# Changing an antibody Fv against an anti-sigma factor antagonist

A binder at this site must cover exposed strands where a small hydrophobic patch lies among charged and polar groups, which are costly to bury without partners. The target is an anti-sigma factor antagonist, possibly one domain of it, from Eubacteriales Family XIII Incertae Sedis. All structures and binding outcomes here are predicted, not measured.

Target: MSLKIQSKFNEELEKWDFVAAGEVDISTAPQLRELLNGAYQEKKADILIHMDDLTYIDSTGLGVIIGAFGRMQENKNKITLINPKENIKKLLSITSLDRILCSEI

Starting Fv: VH: EVQLVQSGAEVKKPGASVKVSCKASGYTFTENSMSWVRQAPGQRLEWMGYIIPKNGKTKYNEKFTGRVTITRDTSASTAYMELSSLRSEDTAVYYCARRTDSTWAGLSDAFAYWGQGTLVTVSS VL: DIQMTQSPSSLSASVGDRVTITCRASQDVRNFLNWYQQKPGKAPKLLLYYADDLESGVPSRFSGSGSGTDYTLTISSLQPEDFATYFCQQSYRYPLTFGGGTKVEIK

Co-folded model of the target and the binder:
Amino acid sequence: MSLKIQSKFNEELEKWDFVAAGEVDISTAPQLRELLNGAYQEKKADILIHMDDLTYIDSTGLGVIIGAFGRMQENKNKITLINPKENIKKLLSITSLDRILCSEI
Amino acid sequence: EVQLVQSGAEVKKPGASVKVSCKASGYTFTENSMSWVRQAPGQRLEWMGYIIPKNGKTKYNEKFTGRVTITRDTSASTAYMELSSLRSEDTAVYYCARRTDSTWAGLSDAFAYWGQGTLVTVSS
Amino acid sequence: DIQMTQSPSSLSASVGDRVTITCRASQDVRNFLNWYQQKPGKAPKLLLYYADDLESGVPSRFSGSGSGTDYTLTISSLQPEDFATYFCQQSYRYPLTFGGGTKVEIK
């Protein structure tokens, strides 16, 4: 199980870009949590998570994203999930997170 | 295949301006930003700025503030870089460059495609 | 601006040698570090991006490593066609900045 993450502030959009590849589960979720929290502490802005190459995420991983989203609410900032694969879209739909975290860009 | 073809070498006097063109082919011109990078003889590469061809938005290296203008003509699939108030230290090879297509590298400005370079010589 | 410092500025090596080139950034570039090869009179050629990802068509003898401020390009077995100057480039923040280069000469 491995997870690779890039994160960089997008100066054109004034938002954080994250690209995640591989799998988010209990063993890799701490990496995602640290990077999301670190980015937001460095600069308060919206976060985009590009999921084109993310093959798996479980409830632990979704909890990390939800936790980050909750902390960002004080500044009315959003997290948007971009291009999740079908299995992940279904999970987002079942949990009703697609209404909050999915928008077309 | 992706190709970037630049205009020919130029000789200029101090105080003049130069405009270098970069014609793109082998991809949809509006789908990728185009950067300009220069290299003085024996020196490191210097990023000058980019343009987003779809909307014309630019970003410049502040080192060149007030002297560089990057534009494009989407109907001709061509980007342009104009450098004004030329000085002898502006003698360099000027390149246009485009990012790799890789999604994973999409957050990097990792330049996989380069024009052949345009030598601009500034001498009195 | 993020300054990029390469070392050594030049080196001589024999065919088959392992060659290591280092690049130091003035601040953390979060692995947004690319490597280029440039031969005289030619445009740069991308070798590696995001510190250790190999560009398509680049021989596997080229590899990258590092994190934070310190990055390394390694050529595991130097070939005659590897005579060139090598540059690092950070792409973490604008302006994009390049190292001063390392000239590799074949003995």
């Amino acid at each position: 199980m491995s997870l690779k993450i890039q994160s960089k502030f997008n100066e054109e959009l004034e938002k954080w870009d994250f690209v995640a590849a591989g799998e988010v589960d209990i063993s890799t979720a701490p990496q995602l949590r640290e990077l999301l929290n670190g980015a937001y502490q460095e600069k308060k802005a919206d976060i985009l998570i590009h999921m084109d190459d993310l093959t798996y995420i479980d409830s632990t991983g979704l909890g990390v994203i939800i936790g980050a989203f909750g902390r960002m609410q004080e500044n009315k900032n959003k997290i948007t999930l971009i291009n999740p694969k079908e299995n992940i879209k279904k999970l987002l739909s079942i949990t009703s997170l697609d209404r909050i975290l999915c928008s077309e860009i | 295949e992706v190709q970037l073809v630049q205009s020919g070498a130029e000789v200029k006097k101090p105080g003049a301006s130069v405009k270098v063109s970069c014609k793109a082919s082998g991809y949809t011109f509006t789908e990728n930003s185009m950067s300009w990078v220069r290299q003085a003889p024996g020196q490191r590469l210097e990023w000058m700025g980019y343009i987003i061809p779809k909307n014309g938005k630019t970003k410049y290296n502040e080192k060149f503030t007030g002297r560089v203008t990057i534009t494009r003509d989407t109907s001709a699939s061509t980007a342009y870089m104009e450098l004004s108030s030329l000085r002898s230290e502006d003698t360099a090879v000027y390149y246009c460059a485009r990012r790799t297509d890789s999604t994973w590298a999409g957050l990097s400005d990792a330049f996989a495609y380069w024009g052949q370079g345009t030598l601009v010589t500034v001498s009195s | 601006d993020i300054q990029m410092t390469q070392s050594p500025s030049s080196l001589s090596a024999s065919v088959g040698d392992r060659v290591t080139i280092t690049c130091r950034a003035s601040q953390d570039v979060r692995n947004f570090l690319n490597w280029y090869q440039q031969k005289p009179g030619k445009a740069p050629k991308l070798l590696l991006y995001y510190a250790d990802d190999l560009e398509s068509g680049v021989p596997s003898r080229f590899s990258g490593s590092g994190s934070g401020t310190d990055y390394t390009l390694t050529i595991s077995s130097l070939q005659p066609e590897d005579f060139a100057t090598y540059f690092c480039q950070q792409s973490y923040r604008y302006p994009l900045t390049f190292g001063g280069g390392t000239k590799v000469e074949i003995k």

Numbering is sequential along each chain. Binder residues are marked VH or VL, and unmarked residues belong to the target. Each trial modifies the reference, the best design so far.

## Trial 1: VL tyrosine 94 to threonine

VL Tyr94, in CDR-L3, grazes Glu11. The threonine variant is predicted to bind better and becomes the reference. VL Thr94 packs against Glu11 and hydrogen-bonds to it through side chain and backbone, suggesting that its short hydroxyl suits this carboxylate.

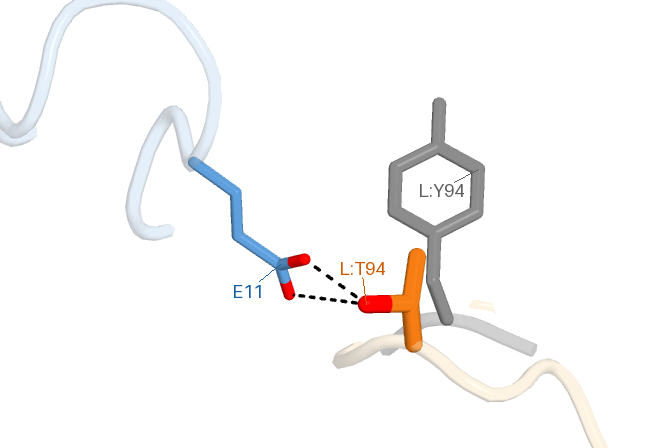
VL tyrosine 94 to threonine beside Glu11, with the old side chain gray, the new one orange and target residues blue. The close-ups each come from a single predicted structure, whose polar contacts are dashed; a bond that most other predictions lack is treated as absent in the text.

## Trial 2: VH isoleucine 52 to glutamate, glycine 106 to aspartate, leucine 107 to tyrosine

VH Ile52 packs against Glu12, VH Gly106 grazes Gln6, and VH Leu107 covers Gln6 through Lys8, Asp17 and Val19. After these changes, predicted affinity is lower. VH Tyr107 hydrogen-bonds to His50 but leaves Gln6 and Ser7, and VH Asp106 finds no partner. Repulsion between VH Glu52 and Glu12 may contribute.

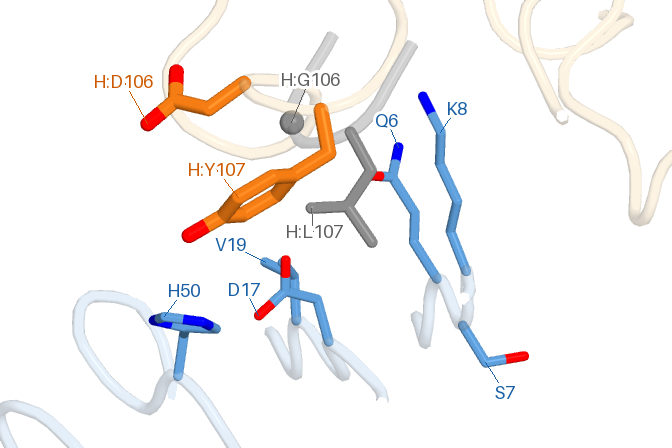
VH leucine 107 to tyrosine and glycine 106 to aspartate, with Gln6, Lys8, Val19 and His50.

## Trial 3: VH tryptophan 104 to tyrosine, serine 108 to threonine; VL tyrosine 50 to leucine

VH Trp104, in CDR-H3, covers Lys4 through Gln6, Val19 and Ala21. VH Ser108 grazes Gln6, and VL Tyr50 packs there while hydrogen-bonding to the Ile5 backbone. Introducing these changes is expected to lower binding. The pose shifts, VH Tyr104 keeps only Val19, and VL Leu50 cannot supply the hydrogen bond, plausibly loosening the strand contact.

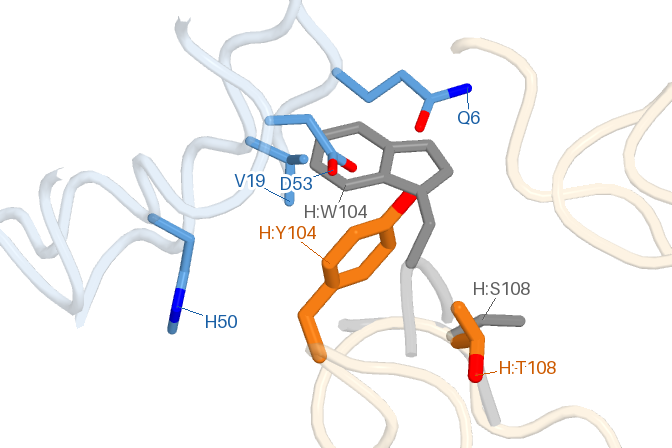
VH tryptophan 104 to tyrosine and serine 108 to threonine near Gln6 and Val19, with the old binder overlaid on the new pose.

## Trial 4: VH arginine 99 to lysine, threonine 103 to serine

Neither CDR-H3 residue contacts the target steadily. The variant is predicted to bind worse. The replacements make no steady contact either, but VH Trp104 and VH Leu107 lose their backbone hydrogen bonds to Gln6, suggesting an indirect effect on loop shape.

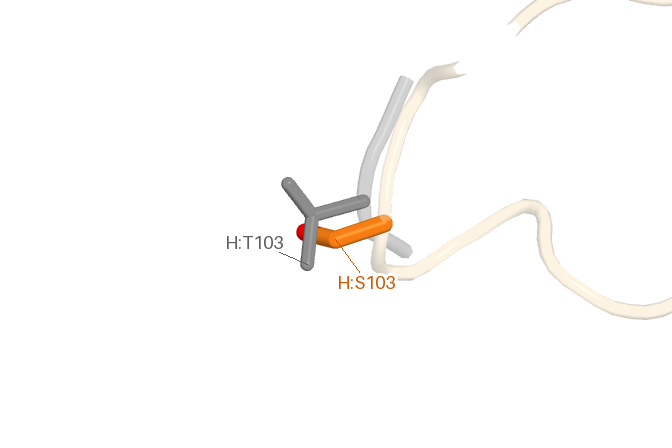
VH threonine 103 to serine, with the old binder overlaid on the new pose.

## Trial 5: VH tryptophan 104 to lysine; VL tyrosine 92 to arginine, threonine 94 to tyrosine

VH Trp104 spans the strands, VL Tyr92 packs against Lys8 and hydrogen-bonds to Glu42, and VL Thr94 holds Glu11. After these changes, predicted affinity is much lower. In a shifted pose, VH Lys104 retains only Val19, VL Arg92 grazes Lys8, and VH Lys59 loses its Glu11 salt bridge. New bridges to Glu12 and Glu14 apparently cannot compensate.

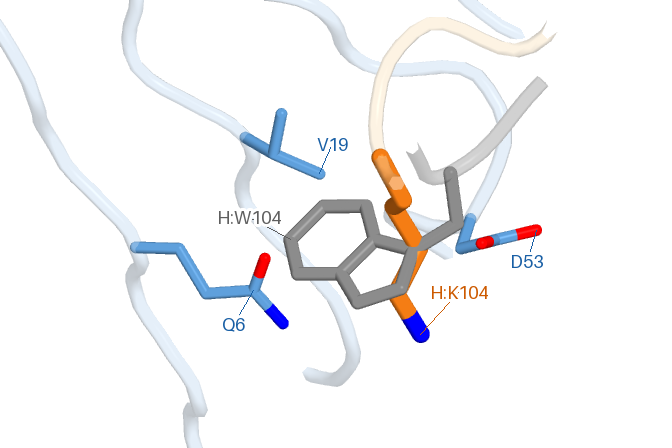
VH tryptophan 104 to lysine near Gln6 and Val19, with the old binder overlaid on the new pose.

## Trial 6: VH tryptophan 104 to glutamine

VH Trp104 packs across the strands, and its backbone hydrogen-bonds to Gln6. Introducing glutamine is expected to leave binding about intact, and the reference stands. VH Gln104 makes no steady contact, but a new salt bridge from VH Arg99 to Glu12 may offset the loss. Tryptophan thus appears dispensable in this background.

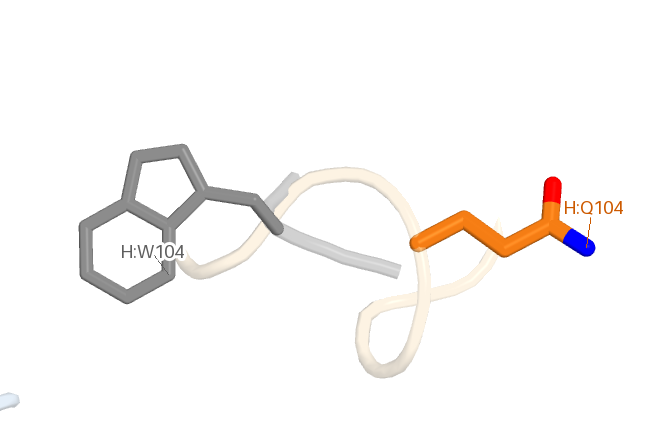
VH tryptophan 104 to glutamine, with the old binder overlaid on the new pose.

## Trial 7: VH threonine 100 to glycine

VH Thr100, in CDR-H3, has no steady target contact. The glycine variant is predicted to bind worse. VH Ser33 and VH Arg99 gain Glu12, while VH Trp104 and VH Leu107 lose their backbone bonds to Gln6. Glycine's flexibility may let the loop resettle.

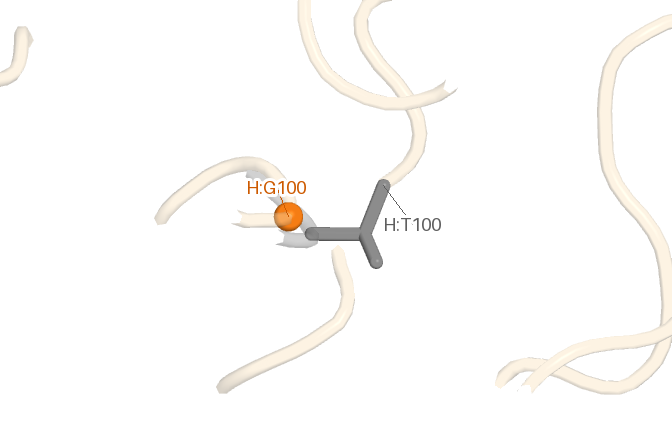
VH threonine 100 to glycine, with the old binder overlaid on the new pose.

## Trial 8: VH glycine 106 to arginine; VL tyrosine 92 to glutamate

VH Gly106 grazes Gln6, and VL Tyr92 contacts Lys8 and Glu42. After these changes, predicted affinity is higher, and both enter the reference. VH Arg106 packs against Val19 and His50 and forms a salt bridge with Asp52, while VH Thr103 and VH Trp104 gain hydrogen bonds to Asp53. VL Glu92 only grazes Lys8. Engaging the acidic loop may outweigh lost bonds to Gln6, Glu11 and Glu42, though neither change is tested alone.

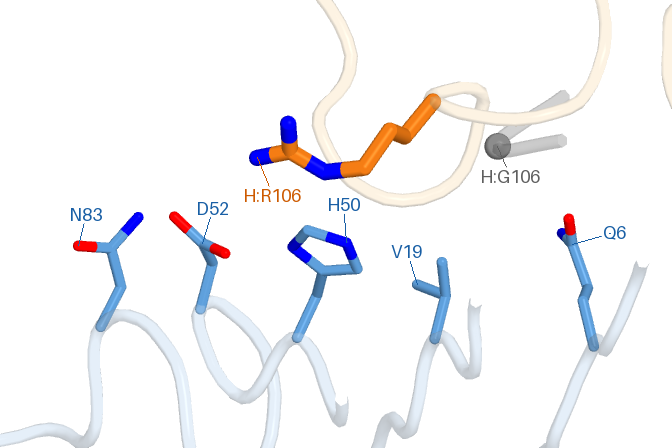
VH glycine 106 to arginine, with Val19, His50 and Asp52.

## Trial 9: VH leucine 107 to arginine; VL arginine 30 to histidine, serine 91 to proline

VH Leu107 and VL Ser91 make backbone hydrogen bonds to Lys8, and VL Arg30 bonds to the Ser7 backbone. Introducing these changes is expected to lower binding sharply. No reliable pose emerges. A positive charge beside Lys8 or a proline-constrained CDR-L3 could be responsible.

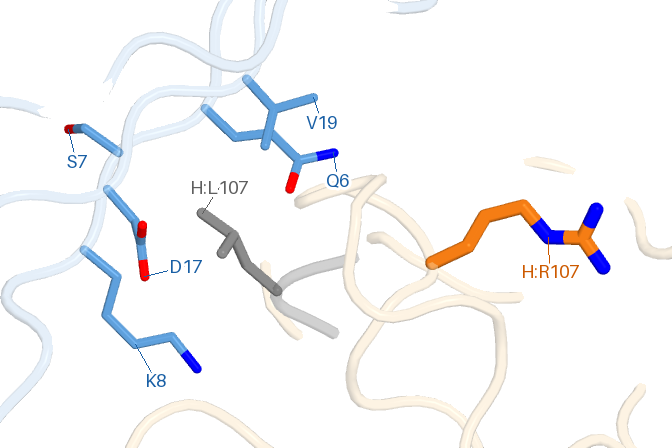
VH leucine 107 to arginine, placed on the earlier pose near Gln6, Lys8, Asp17 and Val19.

## Trial 10: VH leucine 107 to tyrosine; VL phenylalanine 32 to alanine, glutamate 92 to lysine

VH Leu107 and VL Phe32 both pack against Ser7 and Lys8, and VL Glu92 grazes Lys8. The variant is predicted to bind far worse. VH Tyr107 again turns to His50, and VL Ala32 makes no steady contact. Uncovering the strand seems to cost more than VL Lys92 gains by pairing with Glu42.

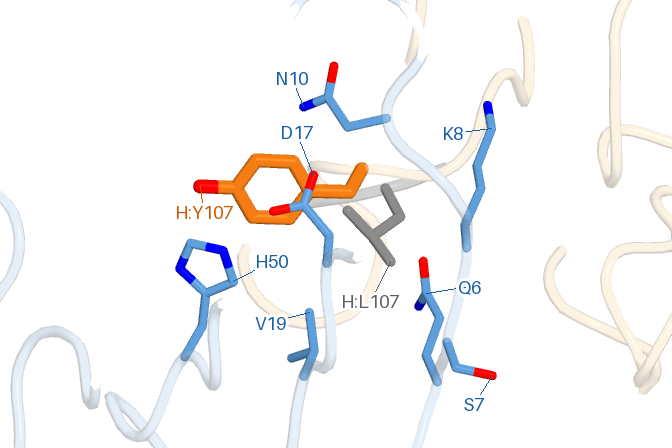
VH leucine 107 to tyrosine, with Lys8, Asp17, Val19 and His50.

## Trial 11: VH threonine 103 to serine

VH Thr103 packs against Asp52 and hydrogen-bonds to Asp53. After this change, predicted affinity is about the same, and the reference stands. Serine keeps both contacts, suggesting that the methyl group adds little.

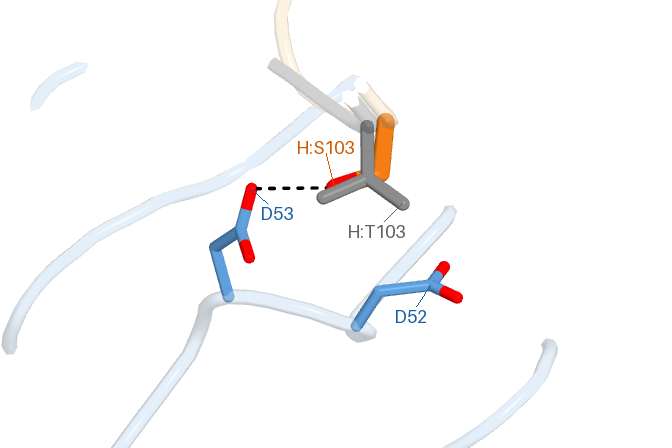
VH threonine 103 to serine beside Asp52 and Asp53.

## Trial 12: VH tryptophan 104 to tyrosine; VL phenylalanine 32 to tyrosine, tyrosine 50 to phenylalanine

VH Trp104 spans the strands and reaches Asp53, VL Phe32 covers Ser7 and Lys8, and VL Tyr50 packs against Gln6. Introducing these changes is expected to lower binding sharply. VH Tyr104 loses Ile5, Val19 and Asp53. VL Tyr32 leaves Lys8 for Gln6 and the Ser7 backbone, while VL Phe50 stays on Gln6. Even similar rings apparently fit differently here.

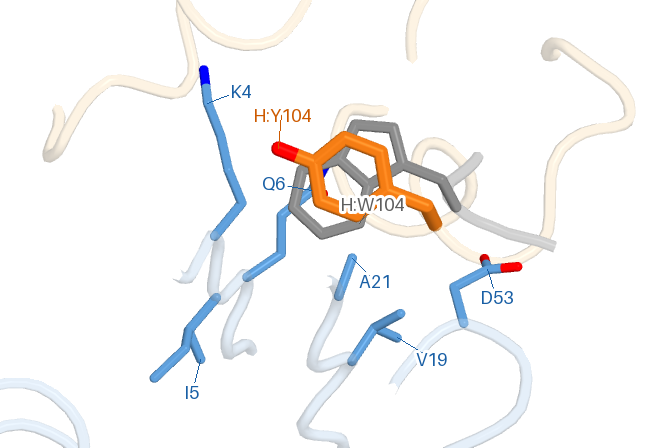
VH tryptophan 104 to tyrosine, with Lys4, Gln6, Val19 and Ala21.

## Trial 13: VH tryptophan 104 to lysine, arginine 106 to proline

VH Trp104 and VH Arg106 both cover Val19 and bond to Asp53 and Asp52, respectively. The variant is predicted to bind far worse. It has no dependable pose, perhaps because lysine approaches Lys4 while proline removes a salt bridge and constrains the loop.

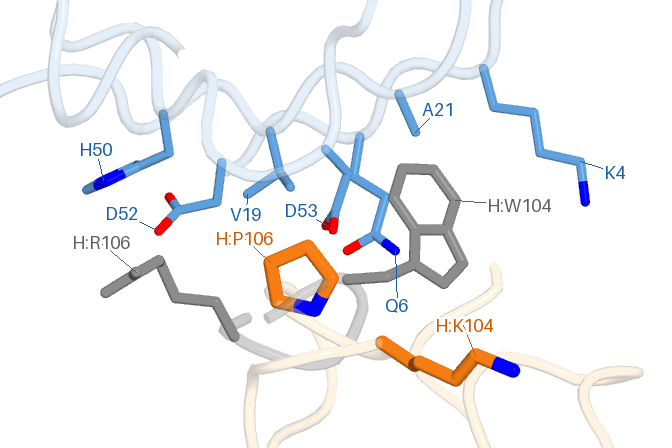
VH tryptophan 104 to lysine and arginine 106 to proline, placed on the earlier pose near Lys4, Val19 and Asp52.

## Trial 14: VL phenylalanine 32 to serine

VL Phe32, in CDR-L1, packs against Ser7 and Lys8. After this change, predicted affinity is much lower. Serine makes no steady contact, and VH Thr103 and VH Trp104 release the Asp52–Asp53 loop. This isolated change suggests that the ring both covers the strand and helps position the Fv.

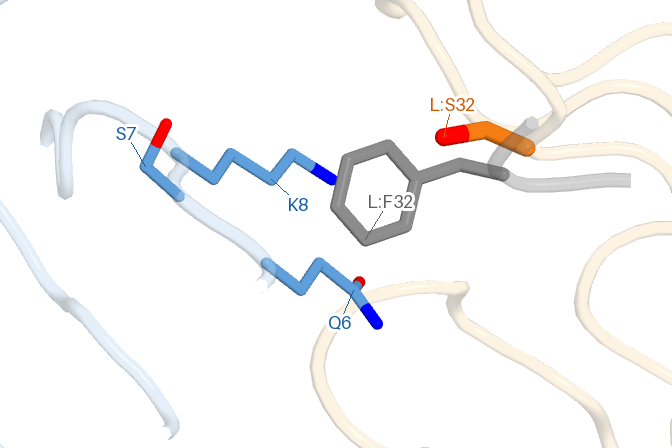
VL phenylalanine 32 to serine, with Gln6, Ser7 and Lys8.

## Trial 15: VH arginine 99 to lysine, threonine 103 to serine; VL threonine 94 to tyrosine

Of these residues, only VH Thr103 now contacts the target steadily, at Asp52 and Asp53. Introducing these changes is expected to raise binding, and all enter the reference. Serine keeps those contacts and the others add none, leaving the gain unexplained. The same VH pair lowers predicted affinity in trial 4, so background appears to matter.

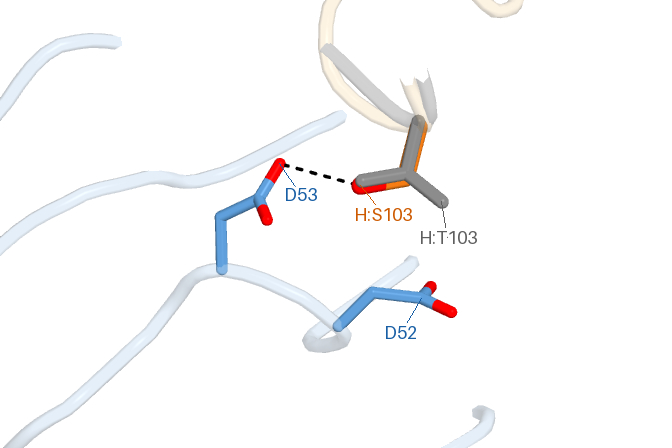
VH threonine 103 to serine beside Asp52 and Asp53.

## Trial 16: VH leucine 107 to isoleucine; VL arginine 30 to glycine, serine 91 to tyrosine

VH Leu107 and VL Ser91 bond to Lys8 through their backbones, and VL Arg30 bonds to Ser7. The variant is predicted to bind far worse. VL Tyr91 keeps its bond and packs against Lys8, but VH Ile107 loses Lys8 and VL Gly30 loses Ser7. Isoleucine's branching or tyrosine's bulk may disturb the fit.

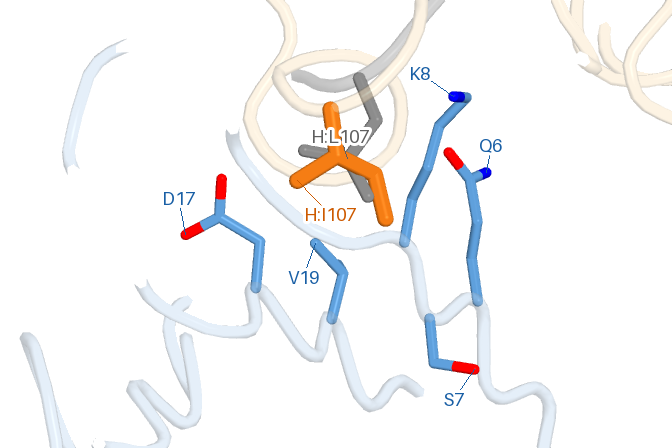
VH leucine 107 to isoleucine, with Gln6, Lys8, Asp17 and Val19.

## Trial 17: VH serine 108 to glycine; VL serine 91 to phenylalanine

VH Ser108 grazes Gln6, and VL Ser91 makes its backbone bond to Lys8. After these changes, predicted affinity is much lower. VL Phe91 keeps that bond, but VH Gly108 makes no steady contact, and CDR-H3 loses contacts with Gln6, Ala21 and Asp52. The added ring or the more flexible backbone may displace that loop.

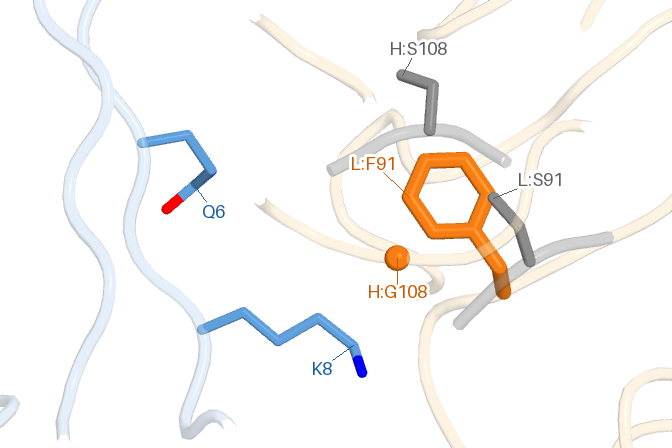
VL serine 91 to phenylalanine and VH serine 108 to glycine, with Gln6 and Lys8.

## Trial 18: VH threonine 100 to glycine

VH Thr100 still has no steady contact. Introducing glycine is expected to raise binding, and it enters the reference. VH Ser33, VH Tyr50 and VH Ile52 gain Glu12, while VH Ser103 releases Asp53 and VH Trp104 loses its Gln6 bond. Trial 7 shows a similar exchange with the opposite outcome, so flexibility may help only in some backgrounds.

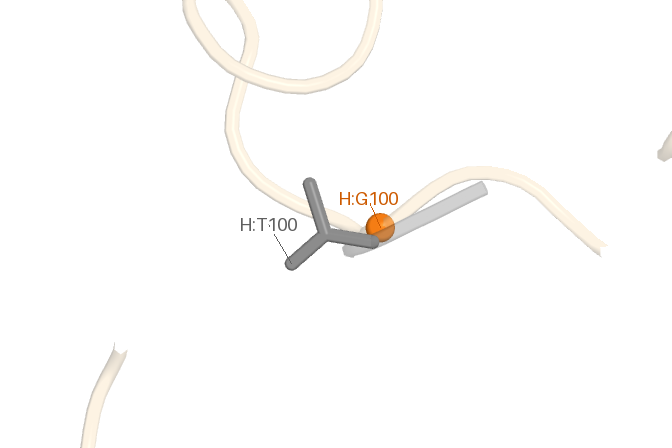
VH threonine 100 to glycine, with the old binder overlaid on the new pose.

## The resulting design

The best design, from trial 18, has a confidently modelled interface and is predicted to bind far better than the start. It carries VH Lys99, VH Gly100, VH Ser103, VH Arg106 and VL Glu92, with VL Tyr94 restored.

Final Fv: VH: EVQLVQSGAEVKKPGASVKVSCKASGYTFTENSMSWVRQAPGQRLEWMGYIIPKNGKTKYNEKFTGRVTITRDTSASTAYMELSSLRSEDTAVYYCARKGDSSWARLSDAFAYWGQGTLVTVSS VL: DIQMTQSPSSLSASVGDRVTITCRASQDVRNFLNWYQQKPGKAPKLLLYYADDLESGVPSRFSGSGSGTDYTLTISSLQPEDFATYFCQQSERYPLTFGGGTKVEIK

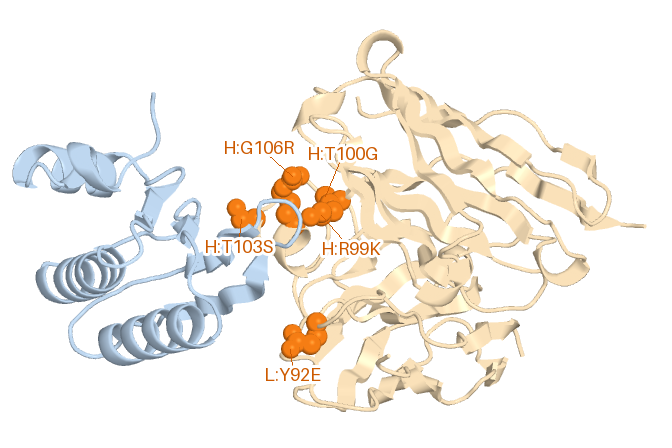
The final complex, with the target pale blue, the binder pale orange and changed side chains as orange spheres.

## What the target wants

The predictions favor nonpolar cover over Lys4 through Lys8 and Val19. VL Phe32 has the clearest support, and every variant replacing VH Leu107 or the small VL Ser91 has lower predicted affinity, though always alongside other changes. VH Trp104 and VL Tyr50 extend this cover, although glutamine can replace the tryptophan in one background.

Around this patch, they favor complementary charge: VH Lys57, VH Lys59 and VH Lys99 meet Glu14, Glu11 and Glu12, while VL Asp53 and VH Asp109 meet Lys4 and Lys8. A small hydroxyl at VH 103 suits Asp52. Arginine at VH 106 accompanies a predicted gain, although its contacts do not persist in the final model.

The predictions argue against shrinking VL Phe32 and, less directly, against an acid at VH 52, positive charge at VH 104 or VH 107, and rings at VL 91. Preferences at VH 99, VH 100 and VL 94 appear to depend on the surrounding design.